Swapping side chains on a nanobody against a cupin protein

The target was a cupin domain-containing protein from Gammaproteobacteria. The site in question spanned several beta strands and their neighbouring loops, a surface where acidic side chains lay among aromatic ones.

The target sequence: MNNLLTELPENLTGEVFQTIIENKGVKIERITSLGQVTPAGEWYDQPQNEWVLLLQGRARLAFEDGREQSLQPGDHAWLPAHCRHRVSWTDPDQPTLWLAVHWPRPE

The starting binder, a 126-residue nanobody: EVQLVESGGGLVQPGGSLRLSCAASGRTSSIKLMAWFRQAPGQEREFVAGIRVSSGRTLYADSVRGRFTNSRDNSKNTLYLQMNSLRAEDTAVYYCAASIKDSFFGISNVGKSDYWGQGTLVTVSS

Residues are numbered sequentially along each chain, not by an antibody scheme. Every structure and change in binding here came from computation, and none was measured at the bench.

In the starting model, the binder's CDR2 loop offered Arg52 and Arg57 to target glutamates, while its residues 58, 60 and 62 made backbone hydrogen bonds with target Asp45, Trp43 and Gly41. CDR3 added contacts through Phe104, Phe105 and Ser108. Each variant was built on the best design so far, called the template, and compared with it.

The variant with F105Y and S108N was predicted to bind less tightly than the template. In CDR3, Phe105 had rested against target Gln36, and Ser108 had hydrogen-bonded to target Glu42. Both swaps added polar bulk, but the variant could not be placed reliably, so the cause stayed unclear.

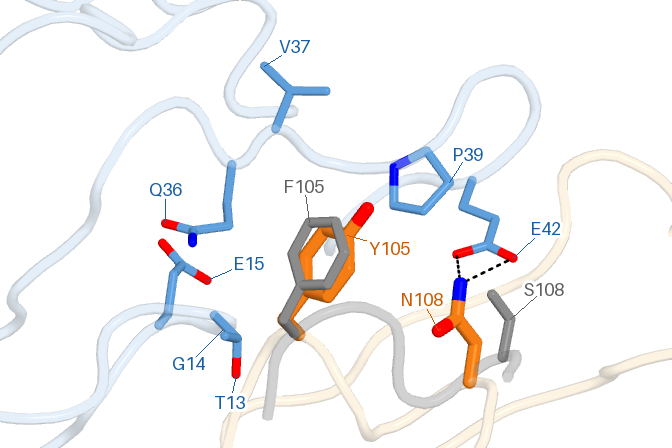
F105Y and S108N near target Gln36 and Glu42, with old side chains in gray, new ones in orange and target residues in blue. Each close-up shows one of several predicted models, with close polar atoms joined by dashes; only those that persist from model to model count as bonds in the text.

With T58I, in CDR2, predicted binding was enhanced. Isoleucine kept threonine's backbone hydrogen bond to target Asp45 and added packing against target Pro47. Proline's ring is nonpolar, so a larger hydrocarbon side chain probably suited it better. This variant became the template.

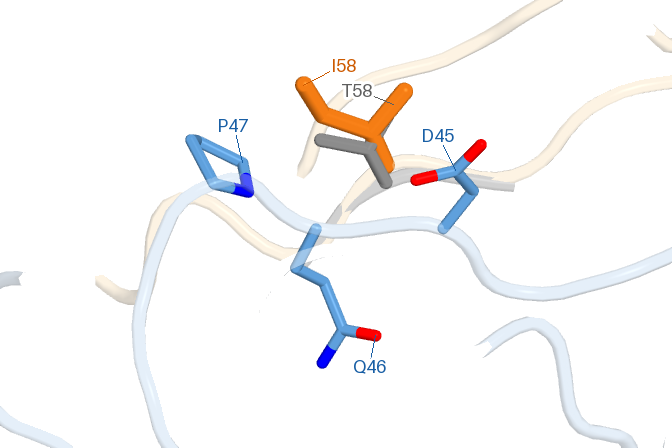
T58I beside target Asp45, Gln46 and Pro47.

When S54H and S103K were introduced, modelled binding weakened sharply. Ser54 in CDR2 had made a backbone hydrogen bond with target Lys27, while Ser103 in CDR3 had only grazed target Gly14 and Glu15. Histidine may have been too bulky beside the lysine, but no dependable pose emerged, and either swap could have been responsible.

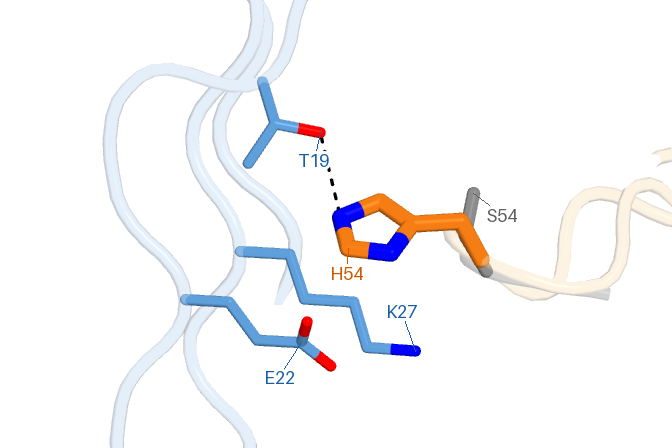
S54H near target Thr19, Glu22 and Lys27.

The pair R57L and S108L was computed to be strongly affinity-lowering. Binder Arg57 had formed salt bridges with target Glu29 and Glu50 and leaned on Tyr44 and His102, and binder Ser108 had bonded to target Glu42. Leucine's side chain offers neither charge nor hydrogen bonds, which plausibly explained why the variant found no convincing position on this acidic surface.

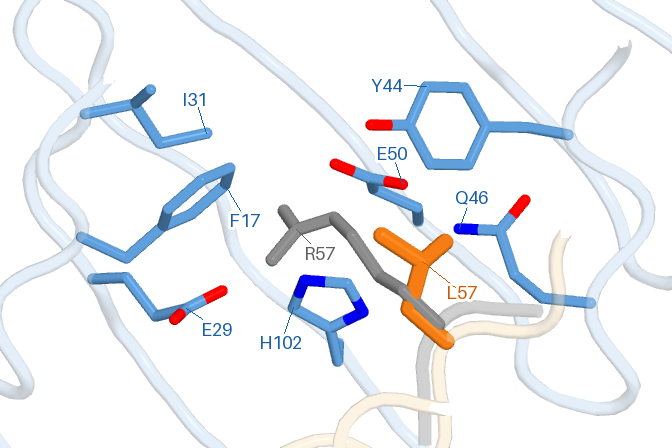
R57L, laid onto the earlier design's pose, with target Glu29, Tyr44, Glu50 and His102.

The prediction for F104A was essentially no change in binding. In this template, the CDR3 phenylalanine only brushed target Glu15, and the alanine made a backbone hydrogen bond with that residue. The ring therefore seemed dispensable here, but the swap was not kept.

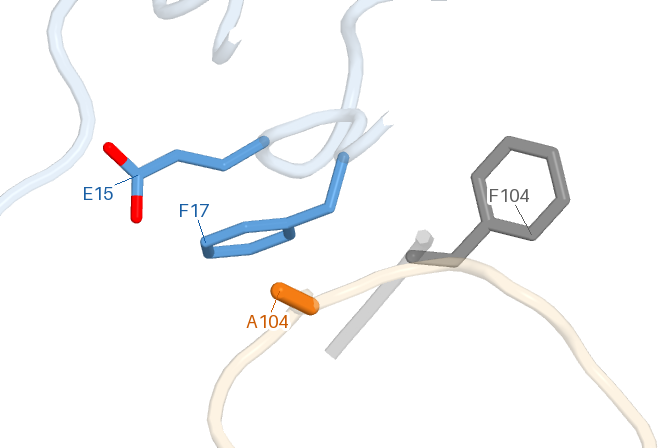
F104A near target Glu15 and Phe17, with the old binder laid onto the new pose.

The variant carrying G56I and L59K, both in CDR2, was predicted to bind more tightly than the template. Gly56 had hardly reached the target, whereas isoleucine packed against its Gln48 and His102. Lys59 retained leucine's packing on target Trp43 and Tyr44 and turned the contact with Glu42 into a salt bridge. Lysine suits such mixed surroundings, having a hydrocarbon stem and a charged tip. Elsewhere, binder Arg57 lost its packing on target Tyr44, and binder Arg52 came near the like charge of target Lys27. Both swaps were carried forward, with their separate contributions unknown.

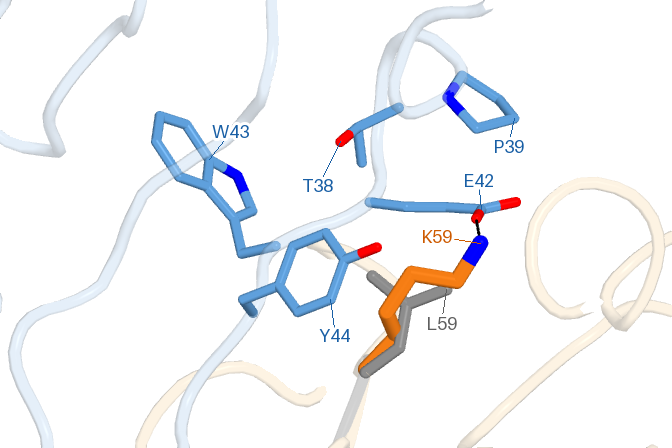
L59K beside target Glu42, Trp43 and Tyr44.

With I58Q and S103Y, predicted binding was diminished. Glutamine held the backbone bond to target Asp45 but gave up the packing on Pro47. Binder Ser103 had skimmed target Gly14, and tyrosine found no lasting partner. The lost proline contact looked the likelier cause, though this pair alone could not establish that.

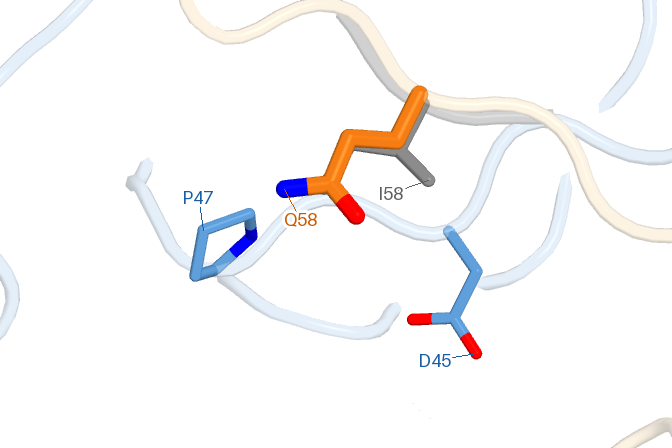
I58Q beside target Asp45 and Pro47.

When V110P was introduced, modelled binding stayed about the same. Neither valine nor proline had a steady contact with the target from this CDR3 position, and the loop apparently accepted proline's stiffer backbone. The template kept its valine.

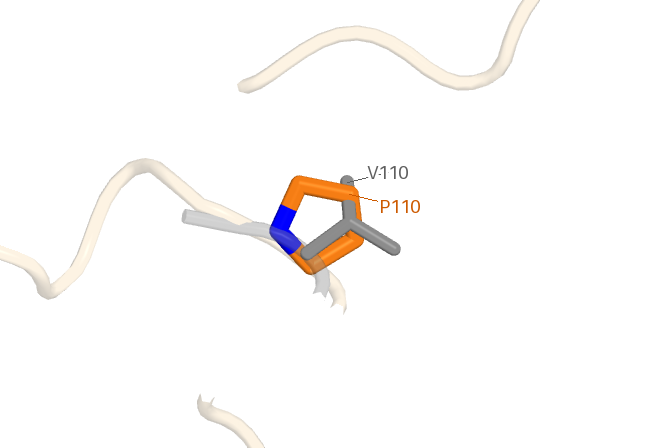
V110P, with no target residue close enough to be drawn.

On its own, S103Y was computed to be affinity-preserving. The tyrosine again made no lasting contact. Binder Phe104 and Phe105 lost packing on target Phe17 and Glu15 respectively, while binder Arg57 regained target Tyr44 and binder Arg52 no longer sat close to target Lys27. The swap was not adopted, but its neutrality pointed to I58Q as the costly half of the earlier pair.

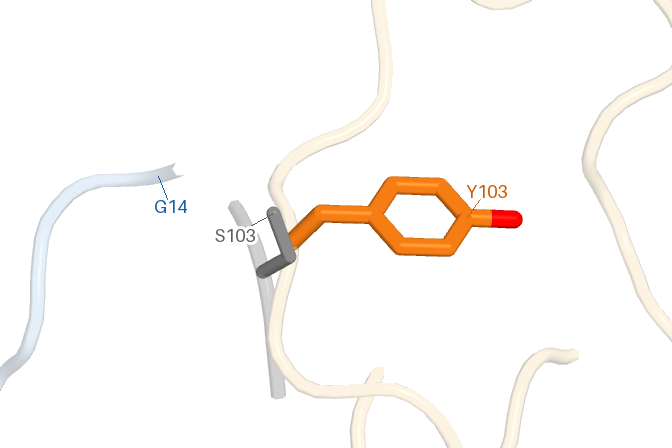
S103Y near target Gly14.

The prediction for S54Q with I56G was a large loss of binding. In the template, Ser54 had its backbone bond with target Lys27, and Ile56 lay against target Gln48 and His102. Glycine removed that side chain, and glutamine may have crowded position 54. With no trustworthy pose for the variant, both explanations remained guesses.

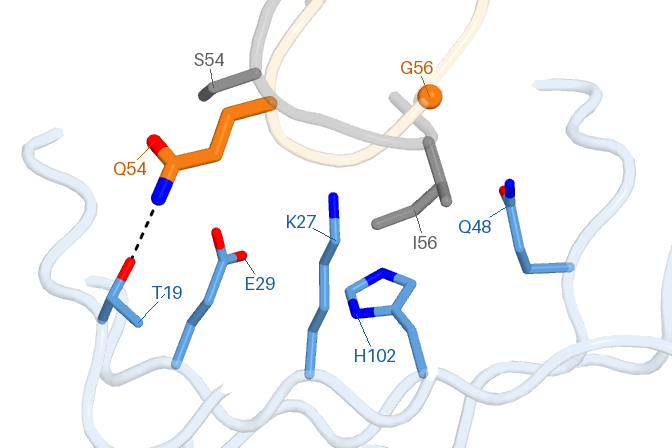
S54Q and I56G near target Lys27, Gln48 and His102.

The F105L variant was expected to bind about as tightly as the template. Binder Phe105 had packed against target Glu15, Gln36 and Val37 and made a backbone hydrogen bond with Glu15. Leucine kept only the Gln36 contact, suggesting that the others added little on balance. The template was unchanged.

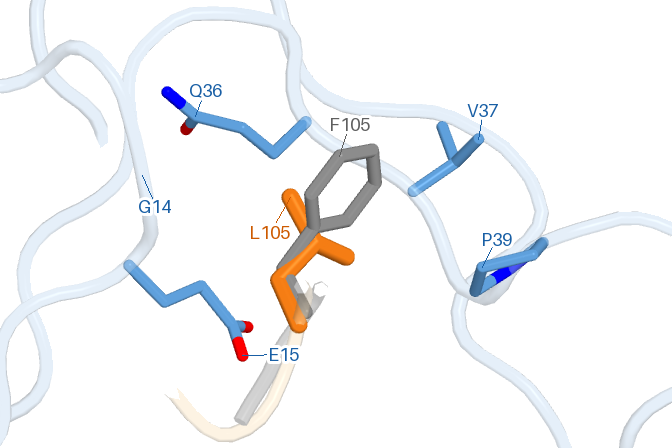
F105L beside target Glu15, Gln36 and Val37.

With I56G and I58T, predicted binding was greatly diminished. These swaps restored two starting residues, removing the isoleucines that had covered target Gln48, His102 and Pro47, and the binder no longer settled into a clear pose. Only L59K still distinguished it from the starting design, so the lysine alone seemed unable to sustain the earlier gains.

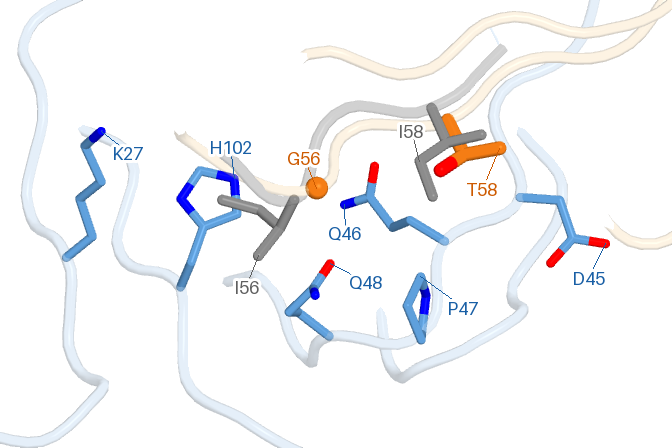
I56G and I58T near target Asp45, Pro47, Gln48 and His102.

When S55D and I56W were introduced into CDR2, modelled binding fell steeply. Ser55 had made only glancing contact with target Lys27, and Ile56 had fitted against target Gln48 and His102. Tryptophan may have been too large for that space, or aspartate unwelcome near target Glu29, but the variant's placement was too uncertain to tell.

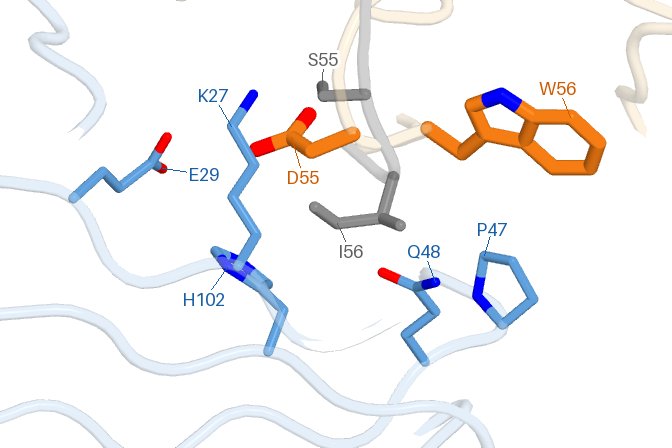
S55D and I56W near target Lys27, Glu29, Gln48 and His102.

The pair I56Q and F105S was computed to be affinity-enhancing. Glutamine traded isoleucine's packing for faint contact with target Gln46, Pro47 and Gln48. Ser105 kept the backbone bond to target Glu15 and the packing on Glu15 and Gln36, but lost Val37. These sparser contacts did not explain the gain, and neither swap was tried alone. Both entered the template.

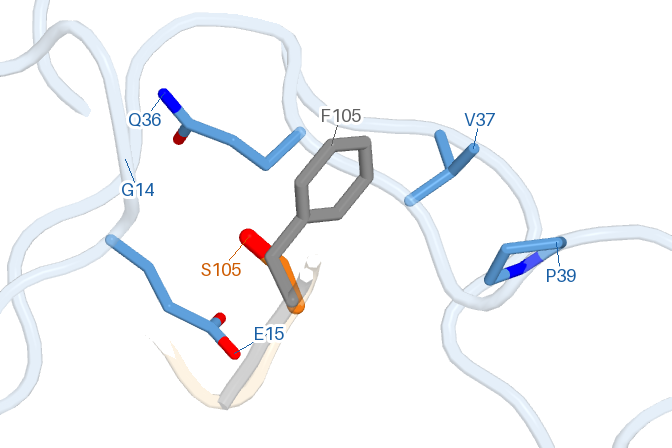
F105S beside target Glu15, Gln36 and Val37.

The prediction for I58Q, made alone on this new template, was a large loss of binding. As before, the backbone bond to target Asp45 survived while the packing on Pro47 disappeared. With no second swap involved, this was good evidence that a nonpolar side chain against the proline mattered.

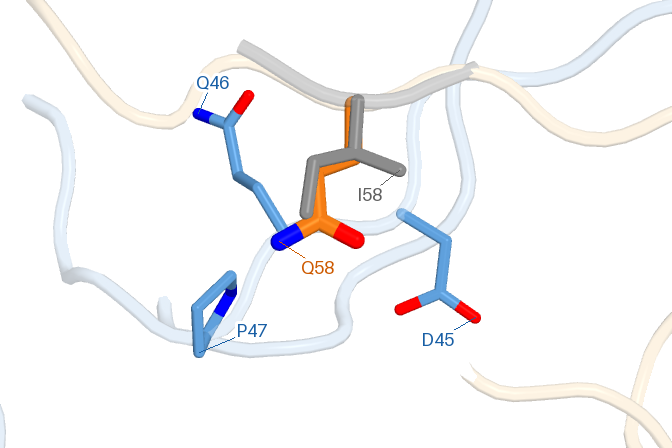
I58Q beside target Asp45, Gln46 and Pro47.

The I58S variant was predicted to bind far less tightly than the template. No reliable pose was found, but serine is short and polar, and probably could not replace isoleucine against target Pro47. Threonine, glutamine and serine had now all fared worse than isoleucine at this position.

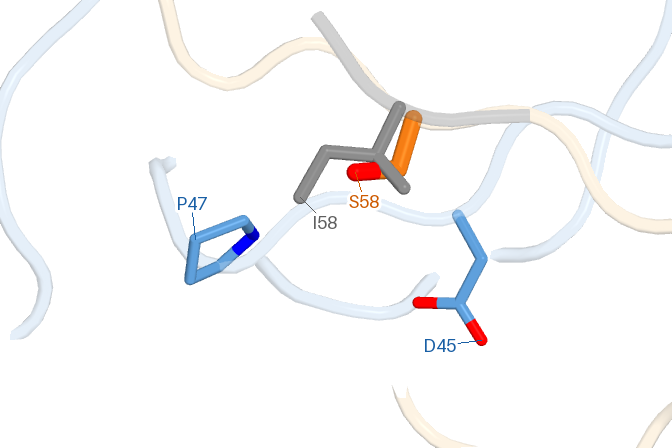
I58S beside target Asp45 and Pro47.

With R57S, predicted binding dropped sharply. Binder Arg57 had bridged to target Glu29 and Glu50, packed against Phe17 and His102, and hydrogen-bonded to that histidine. Serine managed only a hydrogen bond to target Gln46. Elsewhere, binder Asp102 gained packing on target Phe17, and binder Asp62 lost its hydrogen bond to target Trp43. The likeliest cause was the loss of a long, positive side chain able to reach both glutamates.

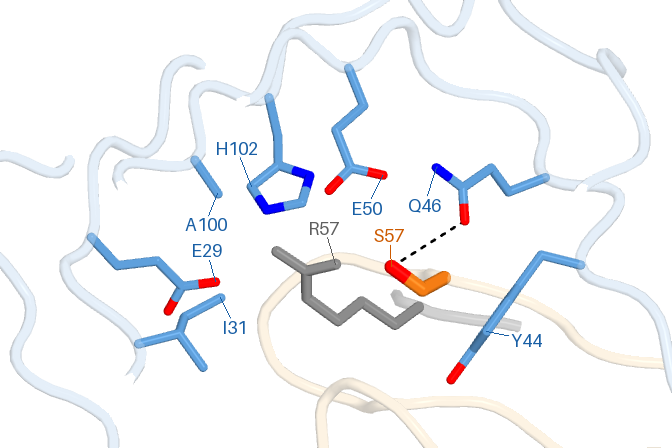
R57S among target Glu29, Gln46, Glu50 and His102.

The best design overall was the template reached with I56Q and F105S. It differed from the start by G56Q, T58I, L59K and F105S, and was predicted to bind far better, although its modelled interface was only moderately confident.

The final sequence: EVQLVESGGGLVQPGGSLRLSCAASGRTSSIKLMAWFRQAPGQEREFVAGIRVSSQRIKYADSVRGRFTNSRDNSKNTLYLQMNSLRAEDTAVYYCAASIKDSFSGISNVGKSDYWGQGTLVTVSS

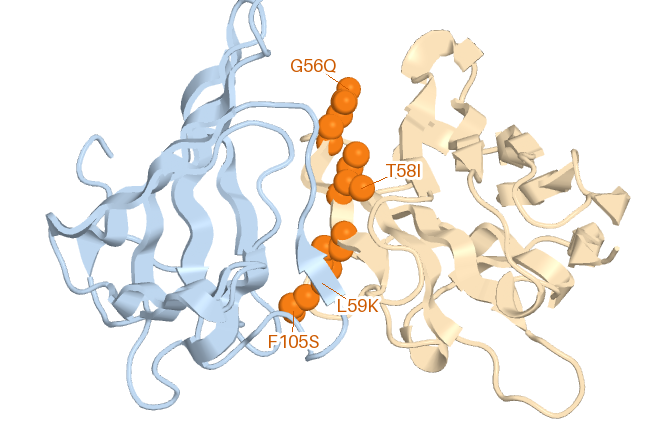
The whole final complex, with the target in pale blue, the binder in pale orange and side chains that differ from the start as orange spheres.

Taken together, the predictions favored an interface carried by the binder's CDR2 and adjoining framework. The clearest preferences were arginine at 57, reaching target Glu29 and Glu50, and nonpolar isoleucine at 58, against target Pro47. Lysine at 59, paired with target Glu42, belonged to the best combination, as did glutamine at 56 and serine at 105, though each arrived alongside another swap. Binder Arg52, Tyr60, Asp62 and Arg65 held their main contacts in both the starting and final models but were never varied.

CDR3 looked more forgiving, accepting single swaps at 103, 104, 105 and 110. The predictions argued against removing the charge at 57 or putting a polar side chain at 58. More tentatively, since the evidence came from paired swaps, they favored keeping the small serines at 54, 55 and 108 and avoiding either glycine or tryptophan at 56.